The target was a DNA/RNA non-specific endonuclease from Microbacteriaceae, possibly a single domain of the full protein. Its binding site consisted mostly of loops, in which exposed aromatic rings and prolines lay among acidic and other polar side chains.

Target sequence: MPREQLDQLPIVRDGSHFDANGDLTPNTWYQTGEHEYIYHTDANGHIDRFIADDVQLKTHDGRLPHDGNTPGKLPGDHAGHLIADGLGGSPFRDNLVSMLSTHNLSSFRKLEIAWERALLSDPPGRVSVEARIINDPTGRPQRFEIRSVINGRRVDLDLNQ

Starting binder sequence: MRRLEREIRRIERMITRLMRMQLRAMRRSGGGDDAEIYRRYQPLIDYLYEQLRELRRRKRRLQ

A model of the two together, with the target as the first chain:
């Protein structure tokens, strides 16, 4: 999404993306995490997009604990970060989805390493990411479509689960 | 330089502690109060992130 369109979004920043039932507010653009990355929820209140137009490393040492509960979690799933803790991603439900452990530990992790490597370069590289998530009726992601740009080069990842 | 590094570590510990308190509060509420809990903790956490970014900029200038 072009930066001009991002600037026009009605983005929630005050926590009202958390609904009164312990879910997320439907059809809502919000920002969360250390670097205020942008997310969207579908009509059922499940995350269906995230946008990080300038990916950054977290600014503090130490790993934060995170919530283990995610929509539609099946045996063998992790509560997986959409934006990693090392990139300043929120530890709360607003950045977590039910993710196959193999995706979380391998395919998605490999892409995250490529982003981190670019950001740790001298001089530091530039990374942007947009993702679409197609959820089943329980809120478990069926498909991730990750589109990243690392120093002007596209690096894409499509995962089914 | 040593004072700056100690202040950076102090701010980092404060952020970690506040995030853990926020997460614990959200878990205890069962999700019904998450927006209110977020508004209670997150503005201070965000302020501390800004202070940390400023301190790290100062450290880079001294190196």
């Amino acid at each position: 999404m072009p930066r001009e369109q991002l600037d026009q979004l009605p983005i929630v920043r005050d926590g009202s993306h958390f609904d009164a039932n312990g879910d997320l507010t439907p059809n809502t653009w919000y920002q969360t995490g250390e670097h205020e990355y942008i997310y969207h929820t579908d009509a059922n209140g499940h995350i269906d997009r995230f946008i990080a137009d300038d990916v950054q490393l977290k600014t503090h040492d130490g790993r934060l604990p995170h919530d283990g509960n995610t929509p539609g979690k099946l045996p063998g799933d992790h509560a997986g970060h959409l934006i990693a803790d090392g990139l300043g991603g929120s530890p709360f439900r607003d950045n977590l989805v039910s993710m196959l452990s193999t995706h979380n530990l391998s395919s998605f992790r490999k892409l995250e390493i490529a982003w981190e490597r670019a950001l740790l370069s001298d001089p530091p590289g530039r990374v942007s990411v947009e993702a679409r998530i197609i959820n089943d009726p329980t809120g478990r992601p069926q498909r991730f479509e990750i589109r990243s740009v690392i120093n002007g080069r596209r690096v894409d990842l499509d995962l089914n689960q | 330089m040593r004072r700056l590094e100690r202040e950076i570590r102090r701010i980092e510990r404060m952020i970690t502690r506040l995030m853990r308190m926020q997460l614990r509060a959200m878990r205890r509420s069962g999700g019904g109060d998450d927006a209110e809990i977020y508004r209670r903790y997150q503005p201070l956490i965000d302020y501390l992130y800004e202070q940390l970014r400023e301190l790290r900029r100062r450290k880079r200038r001294l190196q």

The binder had 63 residues, arranged as two helices joined by a loop. Helix 1 laid M19, Q22, L23 and M26 against target F92 and its surroundings. Helix 2 stretched from target F18 and R93, met by binder D34, to target T59, met by binder L52 and R56. All structures and binding effects described here were computed, so however plausible, they remain unmeasured predictions. Each round edited the best design so far, called the incumbent, and was compared with it.

Round 1 made the edit Y49Q, and predicted affinity fell steeply. In helix 2 of the binder, the tyrosine had rested against target E34 and H60; with glutamine, the complex could not be modelled reliably. A flexible amide probably could not replace the broad face of the ring.

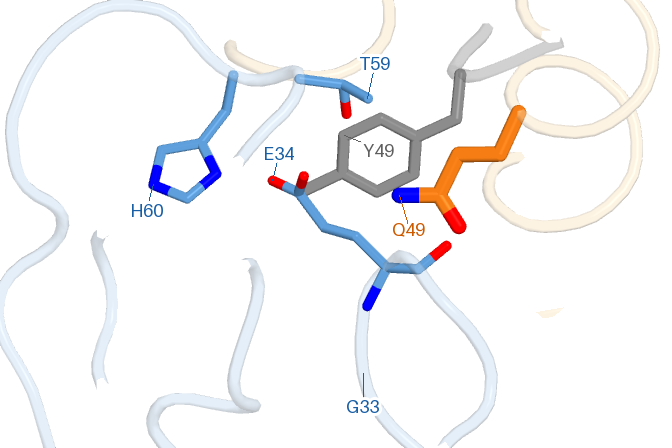
Y49Q beside target E34, T59 and H60, with the old side chain gray, the new one orange and target residues blue. Dashes in these pictures mark polar contacts in a single prediction; a bond that most other predictions lack is treated as absent in the text.

The edit in round 2, L23V, was strongly disfavored by the calculation. From helix 1, the leucine had touched target P65, H66, D67 and F92, whereas the valine variant had no dependable binding mode. Valine is shorter and branches next to the backbone, so it may have fallen short of this surface while also suiting the helix less well.

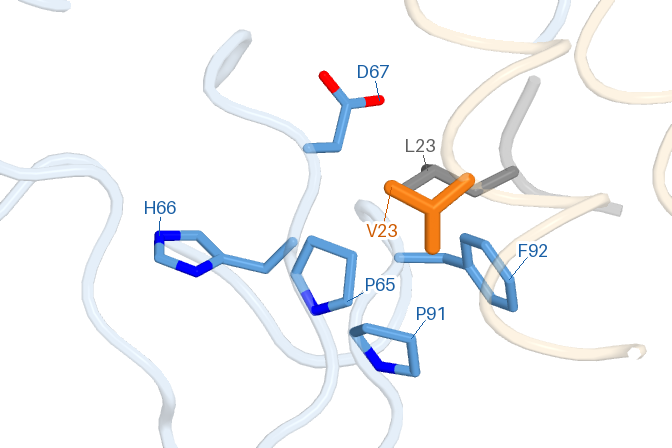
L23V with target P65, H66, D67 and F92.

Round 3 combined M26F+A35F+Y38I, which proved far inferior by the score. Binder M26 had lain against target F18 and F92, and Y38 against target D14, G15, H17 and F18, a loop that binder A35 only grazed. No convincing complex emerged. Crowding by the new rings and loss of the tyrosine were both possible causes.

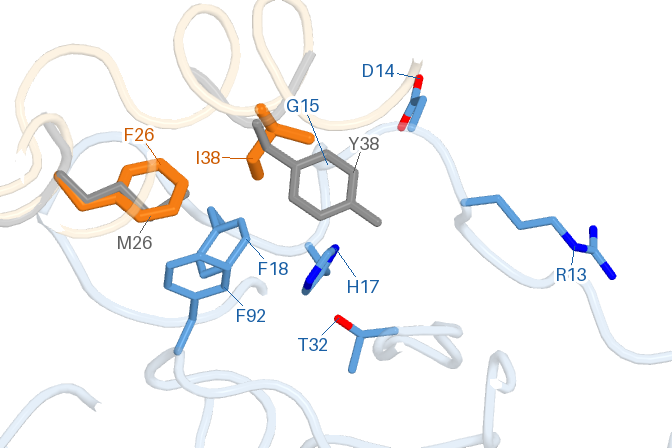
Y38I and M26F, laid onto the earlier design's pose, near target G15, H17, F18 and F92.

With L23F in round 4, predicted affinity fell. The phenylalanine reached the same target residues as the leucine, and binder I15 gained contact with target H60. However, binder M19 left target P91 and F92, and binder E12 lost its hydrogen bond to the backbone of target D61. The larger ring seemed to fit at its neighbors' expense.

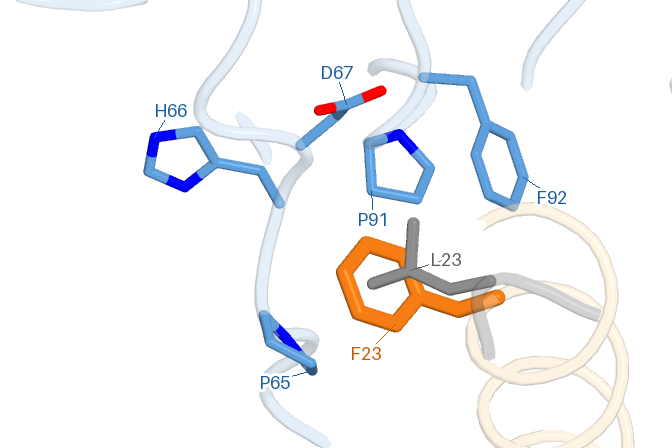
L23F among target P65, H66, D67 and F92.

Round 5 tried R56K, and predicted affinity rose. Near the end of helix 2, lysine kept arginine's packing and backbone hydrogen bond with target T59 and added a salt bridge to target D61. Binder E12 and I15 also made new contacts around target H60. Since both side chains are positive, the gain probably came from better placement of the charge. This variant became the incumbent.

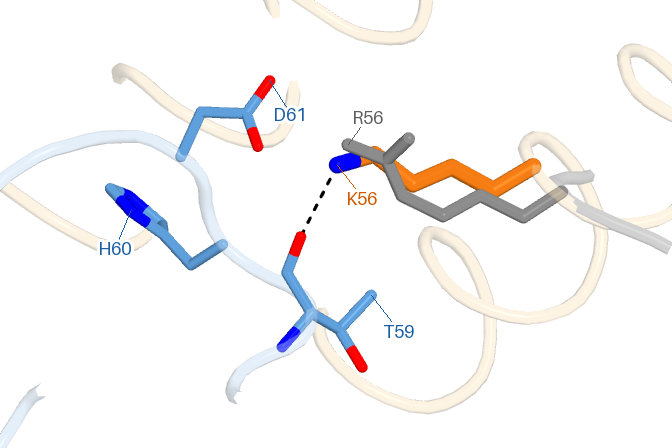
R56K next to target T59, H60 and D61.

M26Q+R39T+L52M, in round 6, was heavily disfavored by the calculation and left the binder's placement uncertain. In the incumbent, M26 had packed against target F18 and F92, R39 had hydrogen-bonded to target D14 and S16, and L52 had covered target T59 and H60. A polar amide may have been a poor partner for the two phenylalanines, but its effect could not be separated from the other edits.

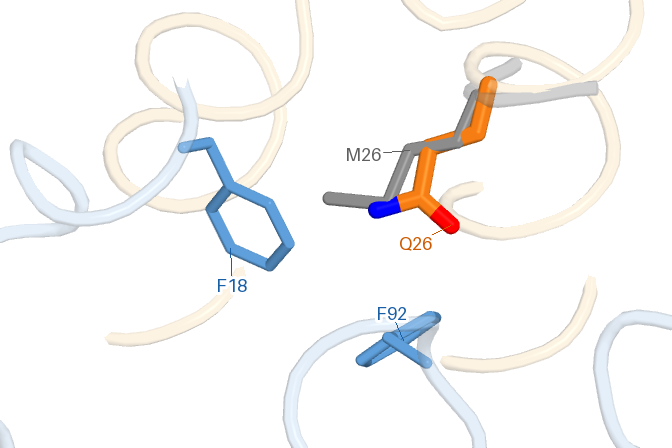
M26Q, laid onto the earlier design's pose, with target F18 and F92.

Round 7 introduced M19Y, which left predicted affinity about level. Like methionine, the tyrosine packed against target L64, P91 and F92, although binder E12 and T16 gave up hydrogen bonds to target H60. This helix 1 position apparently had room for a ring but drew no net benefit from it, and M19 stayed.

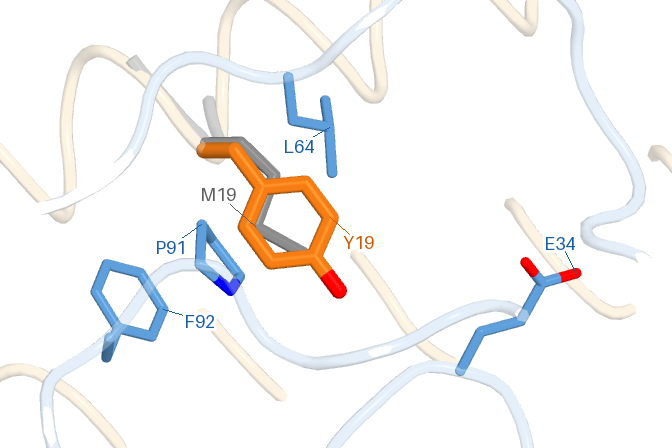
M19Y facing target L64, P91 and F92.

In round 8, L23I+M26L+D34V was much inferior by the score. The edits altered both the leucine and the methionine lying against target F92 and removed binder D34's salt bridge to target R93. No trustworthy arrangement of the chains remained. All the replacements were hydrophobic, which suggested that greasiness alone could not make up for changes in shape and charge.

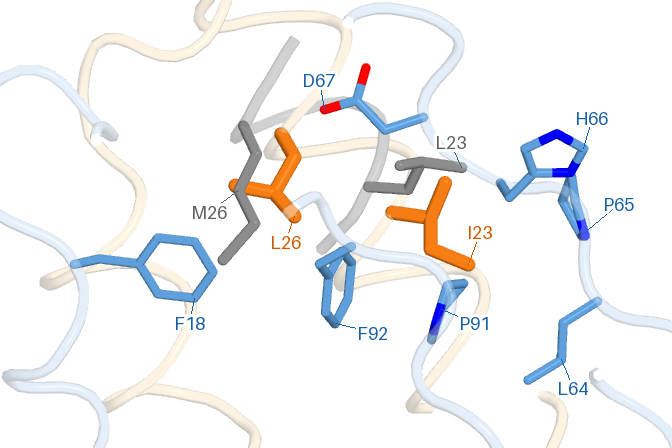
L23I and M26L near target F18, P65, H66 and F92.

Round 9 tested M26W alone, and predicted affinity dropped sharply. The methionine at the end of helix 1 had contacted both target F18 and F92, but the tryptophan variant could not be placed with confidence. A slender, flexible chain can adapt to neighboring rings in a way that a rigid indole probably could not.

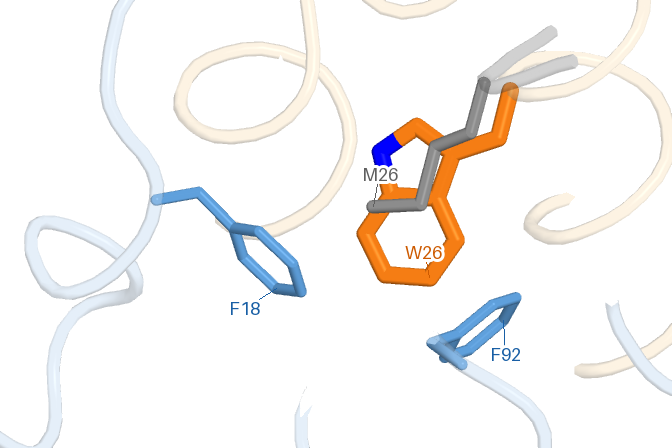
M26W beside target F18 and F92.

The calculation also weighed L23A, in round 10, and strongly disfavored it. As with valine, no reliable complex was found. A methyl group presumably left bare much of the surface that leucine had covered across target P65, H66, D67 and F92.

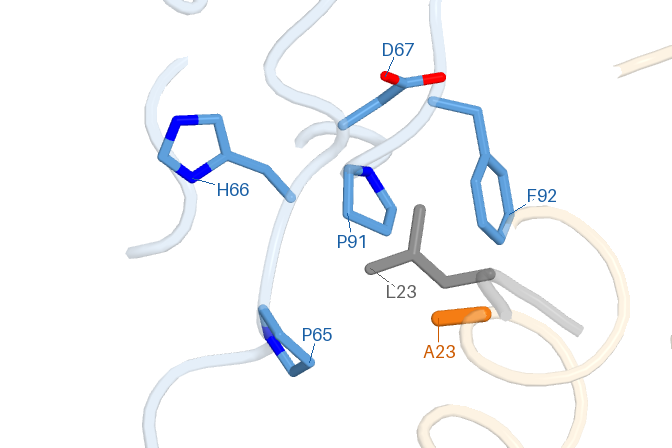
L23A opposite target P65, H66, D67 and F92.

Round 11 brought R20F+Y38W+D46Q, which roughly tied with the incumbent by the score. Binder F20 touched target P65 as arginine had, and W38 extended the tyrosine's coverage to target R13 and H17. Binder Q46, replacing an aspartate with no steady partner, packed against target E36 and hydrogen-bonded to the backbone of target G33. Losses elsewhere, including binder L23's contact with target H66, may have offset these additions. None of the edits was kept.

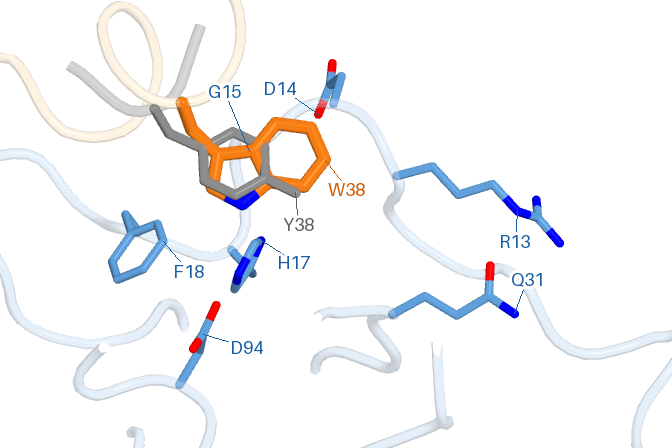
Y38W along target R13, D14, G15, H17 and F18.

Predicted affinity was then computed for R20F+L23A+D34A in round 12, and it fell. The binder shifted: F20 spread along target G62 through P65, A23 retained only target P65 and F92, and A34 had no salt bridge to target R93. Binder E12 also lost its bonds to target H60 and D61. The setback was milder than with L23A alone, perhaps because the new ring supplied substitute packing, though D34A could also have contributed.

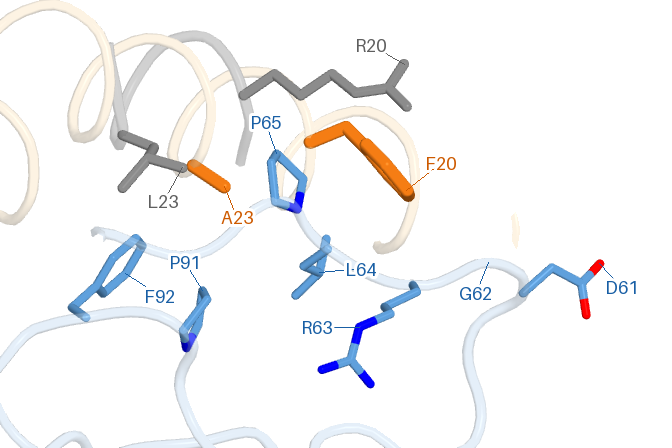
L23A and R20F with target G62, R63, L64, P65 and F92.

R39Q, the edit of round 13, was inferior by the score. In helix 2, glutamine preserved the hydrogen bond to the backbone of target D14 but lost the one to target S16. It also removed a positive charge near that aspartate, so shorter reach and weaker electrostatic attraction were both plausible explanations.

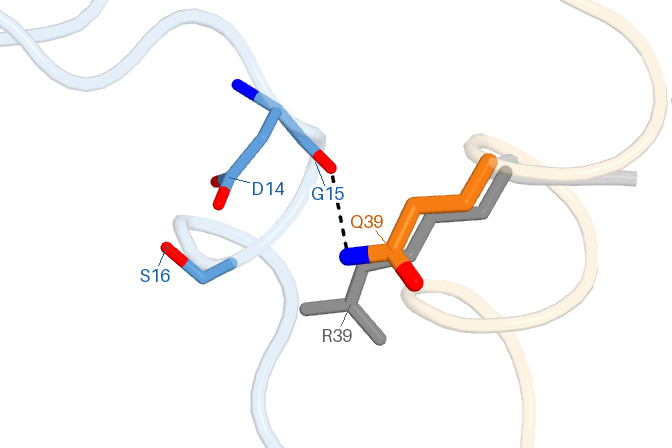
R39Q near target D14, G15 and S16.

Round 14 applied G30A+D34N+R39Q, and predicted affinity fell a long way. Binder N34 packed against target F18 and G22 but could not form aspartate's salt bridge to target R93. Binder Q39 again lacked the bond to target S16, A30 in the connecting loop merely brushed the target, and Y49 lost contact with target H60. The decline exceeded that of R39Q alone, pointing to the lost salt bridge, a stiffer loop, or both.

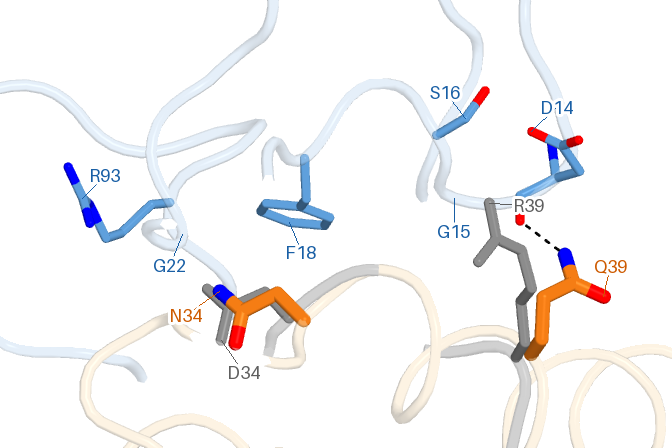
D34N and R39Q with target D14, S16, F18, G22 and R93.

For round 15 the edits were E12S+D34A+Y38W, a set the calculation disfavored by a wide margin. Binder W38 reached target H17 and T32, and S12 kept the hydrogen bond to the backbone of target D61 while shedding a like charge. Yet A34 gave up the salt bridge to target R93, and helix 1 lost packing against target P65, H66 and F92. Those losses probably outweighed the additions, though no single edit could be blamed.

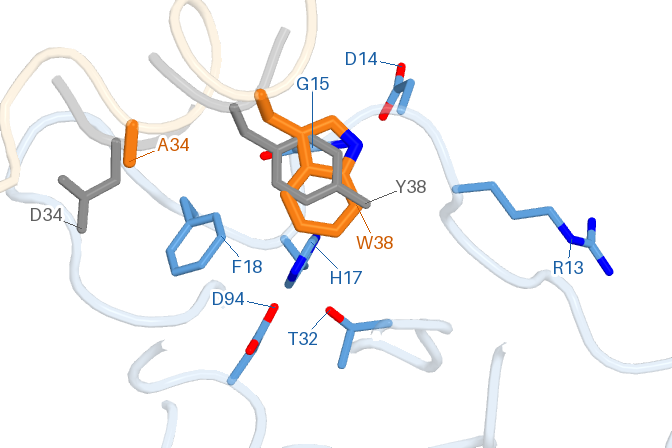
Y38W and D34A beside target G15, H17, F18 and T32.

Y38Q followed in round 16 and was far inferior by the score. The tyrosine had lain across target D14, G15 and F18, and without it no credible binding mode was obtained. Glycine leaves the backbone exposed for a flat ring to rest on, a role that glutamine was probably too narrow and polar to fill.

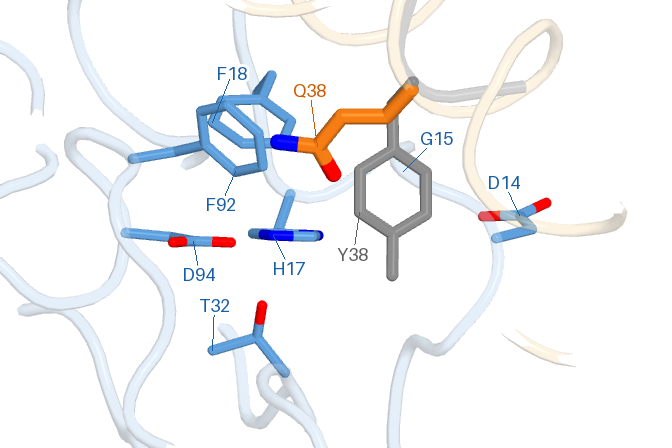
Y38Q, laid onto the earlier design's pose, near target D14, G15, H17 and F18.

Round 17 examined Q22V+L23A+D34A, and predicted affinity plunged. The edits shortened binder side chains that had touched target F92 and removed the salt bridge to target R93, leaving the complex ill defined. Round 12 had retained a defined complex with the same two alanines. That strengthened the case that R20F had compensated there, although Q22V may have done its own harm here.

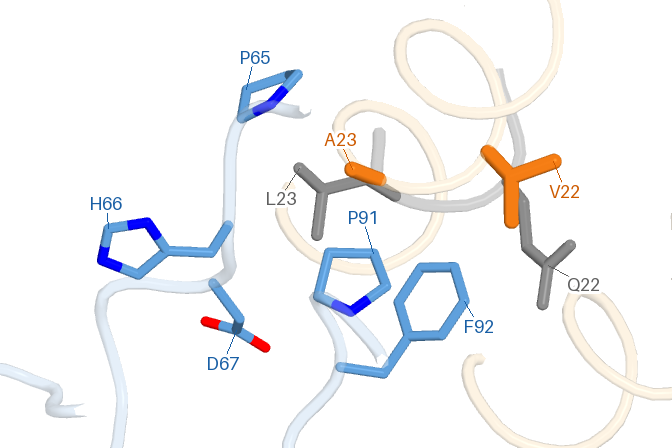
L23A and Q22V facing target P65, P91 and F92.

Y38W+Q42H+D46Q, in round 18, was favored by the calculation. Binder W38 added target H17 to the tyrosine's contacts. Binder H42 hydrogen-bonded to target E36, where glutamine had scarcely met the target, and Q46 bonded to both target E36 and the backbone of target E34. Neutral hydrogen-bond donors plausibly suited this acidic patch better than an aspartate did. Binder R39 exchanged its bond to target S16 for packing against target D14, so that bond was evidently dispensable here.

All three edits passed into the new incumbent. The difference from round 11 lay in having Q42H and lacking R20F, so the credit could not be assigned to histidine alone.

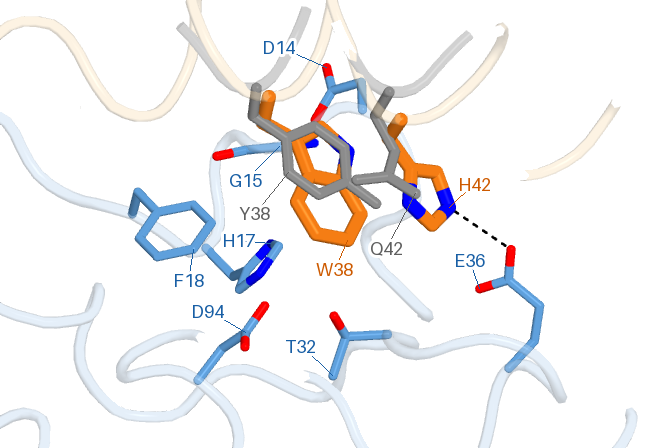
Y38W and Q42H with target G15, H17, F18 and E36.

Round 19 returned to L23F, and predicted affinity was essentially unchanged. The ring touched target P65, H66 and F92 but not D67. Binder M19 again lost target F92, and binder E12 and K56 lost their bonds to target D61. The contacts did not explain why the edit cost less than in round 4. Leucine was retained.

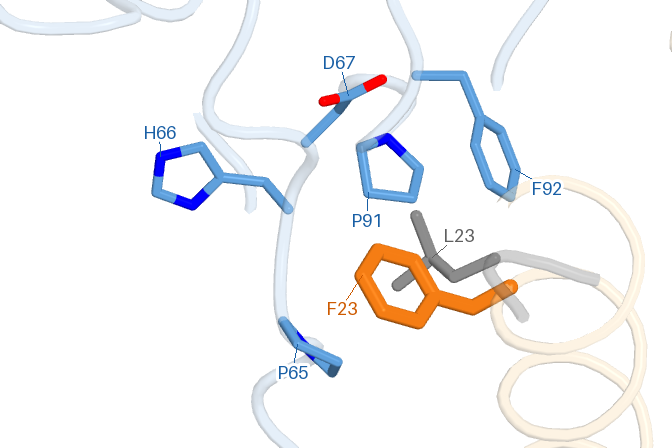
L23F against target P65, H66 and F92.

The best design overall was that of round 18, carrying Y38W+Q42H+D46Q+R56K. It was far superior to the starting binder by the score, and its interface was predicted with confidence.

Final binder sequence: MRRLEREIRRIERMITRLMRMQLRAMRRSGGGDDAEIWRRYHPLIQYLYEQLRELKRRKRRLQ

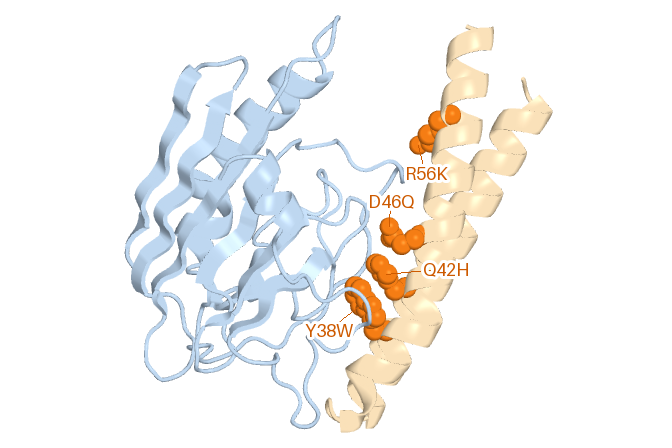
The whole final complex, with the target pale blue, the binder pale orange and side chains that differ from the start as orange spheres.

For this target, the predictions favored closely fitted hydrophobic side chains from helix 1 around target P65, F92 and F18. Leucine served best at binder position 23, where smaller residues were costly and phenylalanine at best broke even. Methionine suited position 26, where tryptophan was strongly disfavored, while position 19 accepted methionine or tyrosine. On helix 2, the calculation favored a broad aromatic ring at position 38, over target G15 and F18, and tyrosine at position 49, against target E34. Glutamine was a poor substitute at either.

Around this packing, the predictions favored polar groups matched to the target's charges: lysine at binder position 56 for target D61, arginine at 39 near target D14, and aspartate at 34 for target R93. Every variant lacking that aspartate fared worse, although each carried other edits too. Neutral donors at binder positions 42 and 46, facing target E34 and E36, were favored as a set with tryptophan at 38. The changes to avoid, on these predictions, were shrinking the main packing residues, crowding position 26, and removing the charges at positions 34 and 39.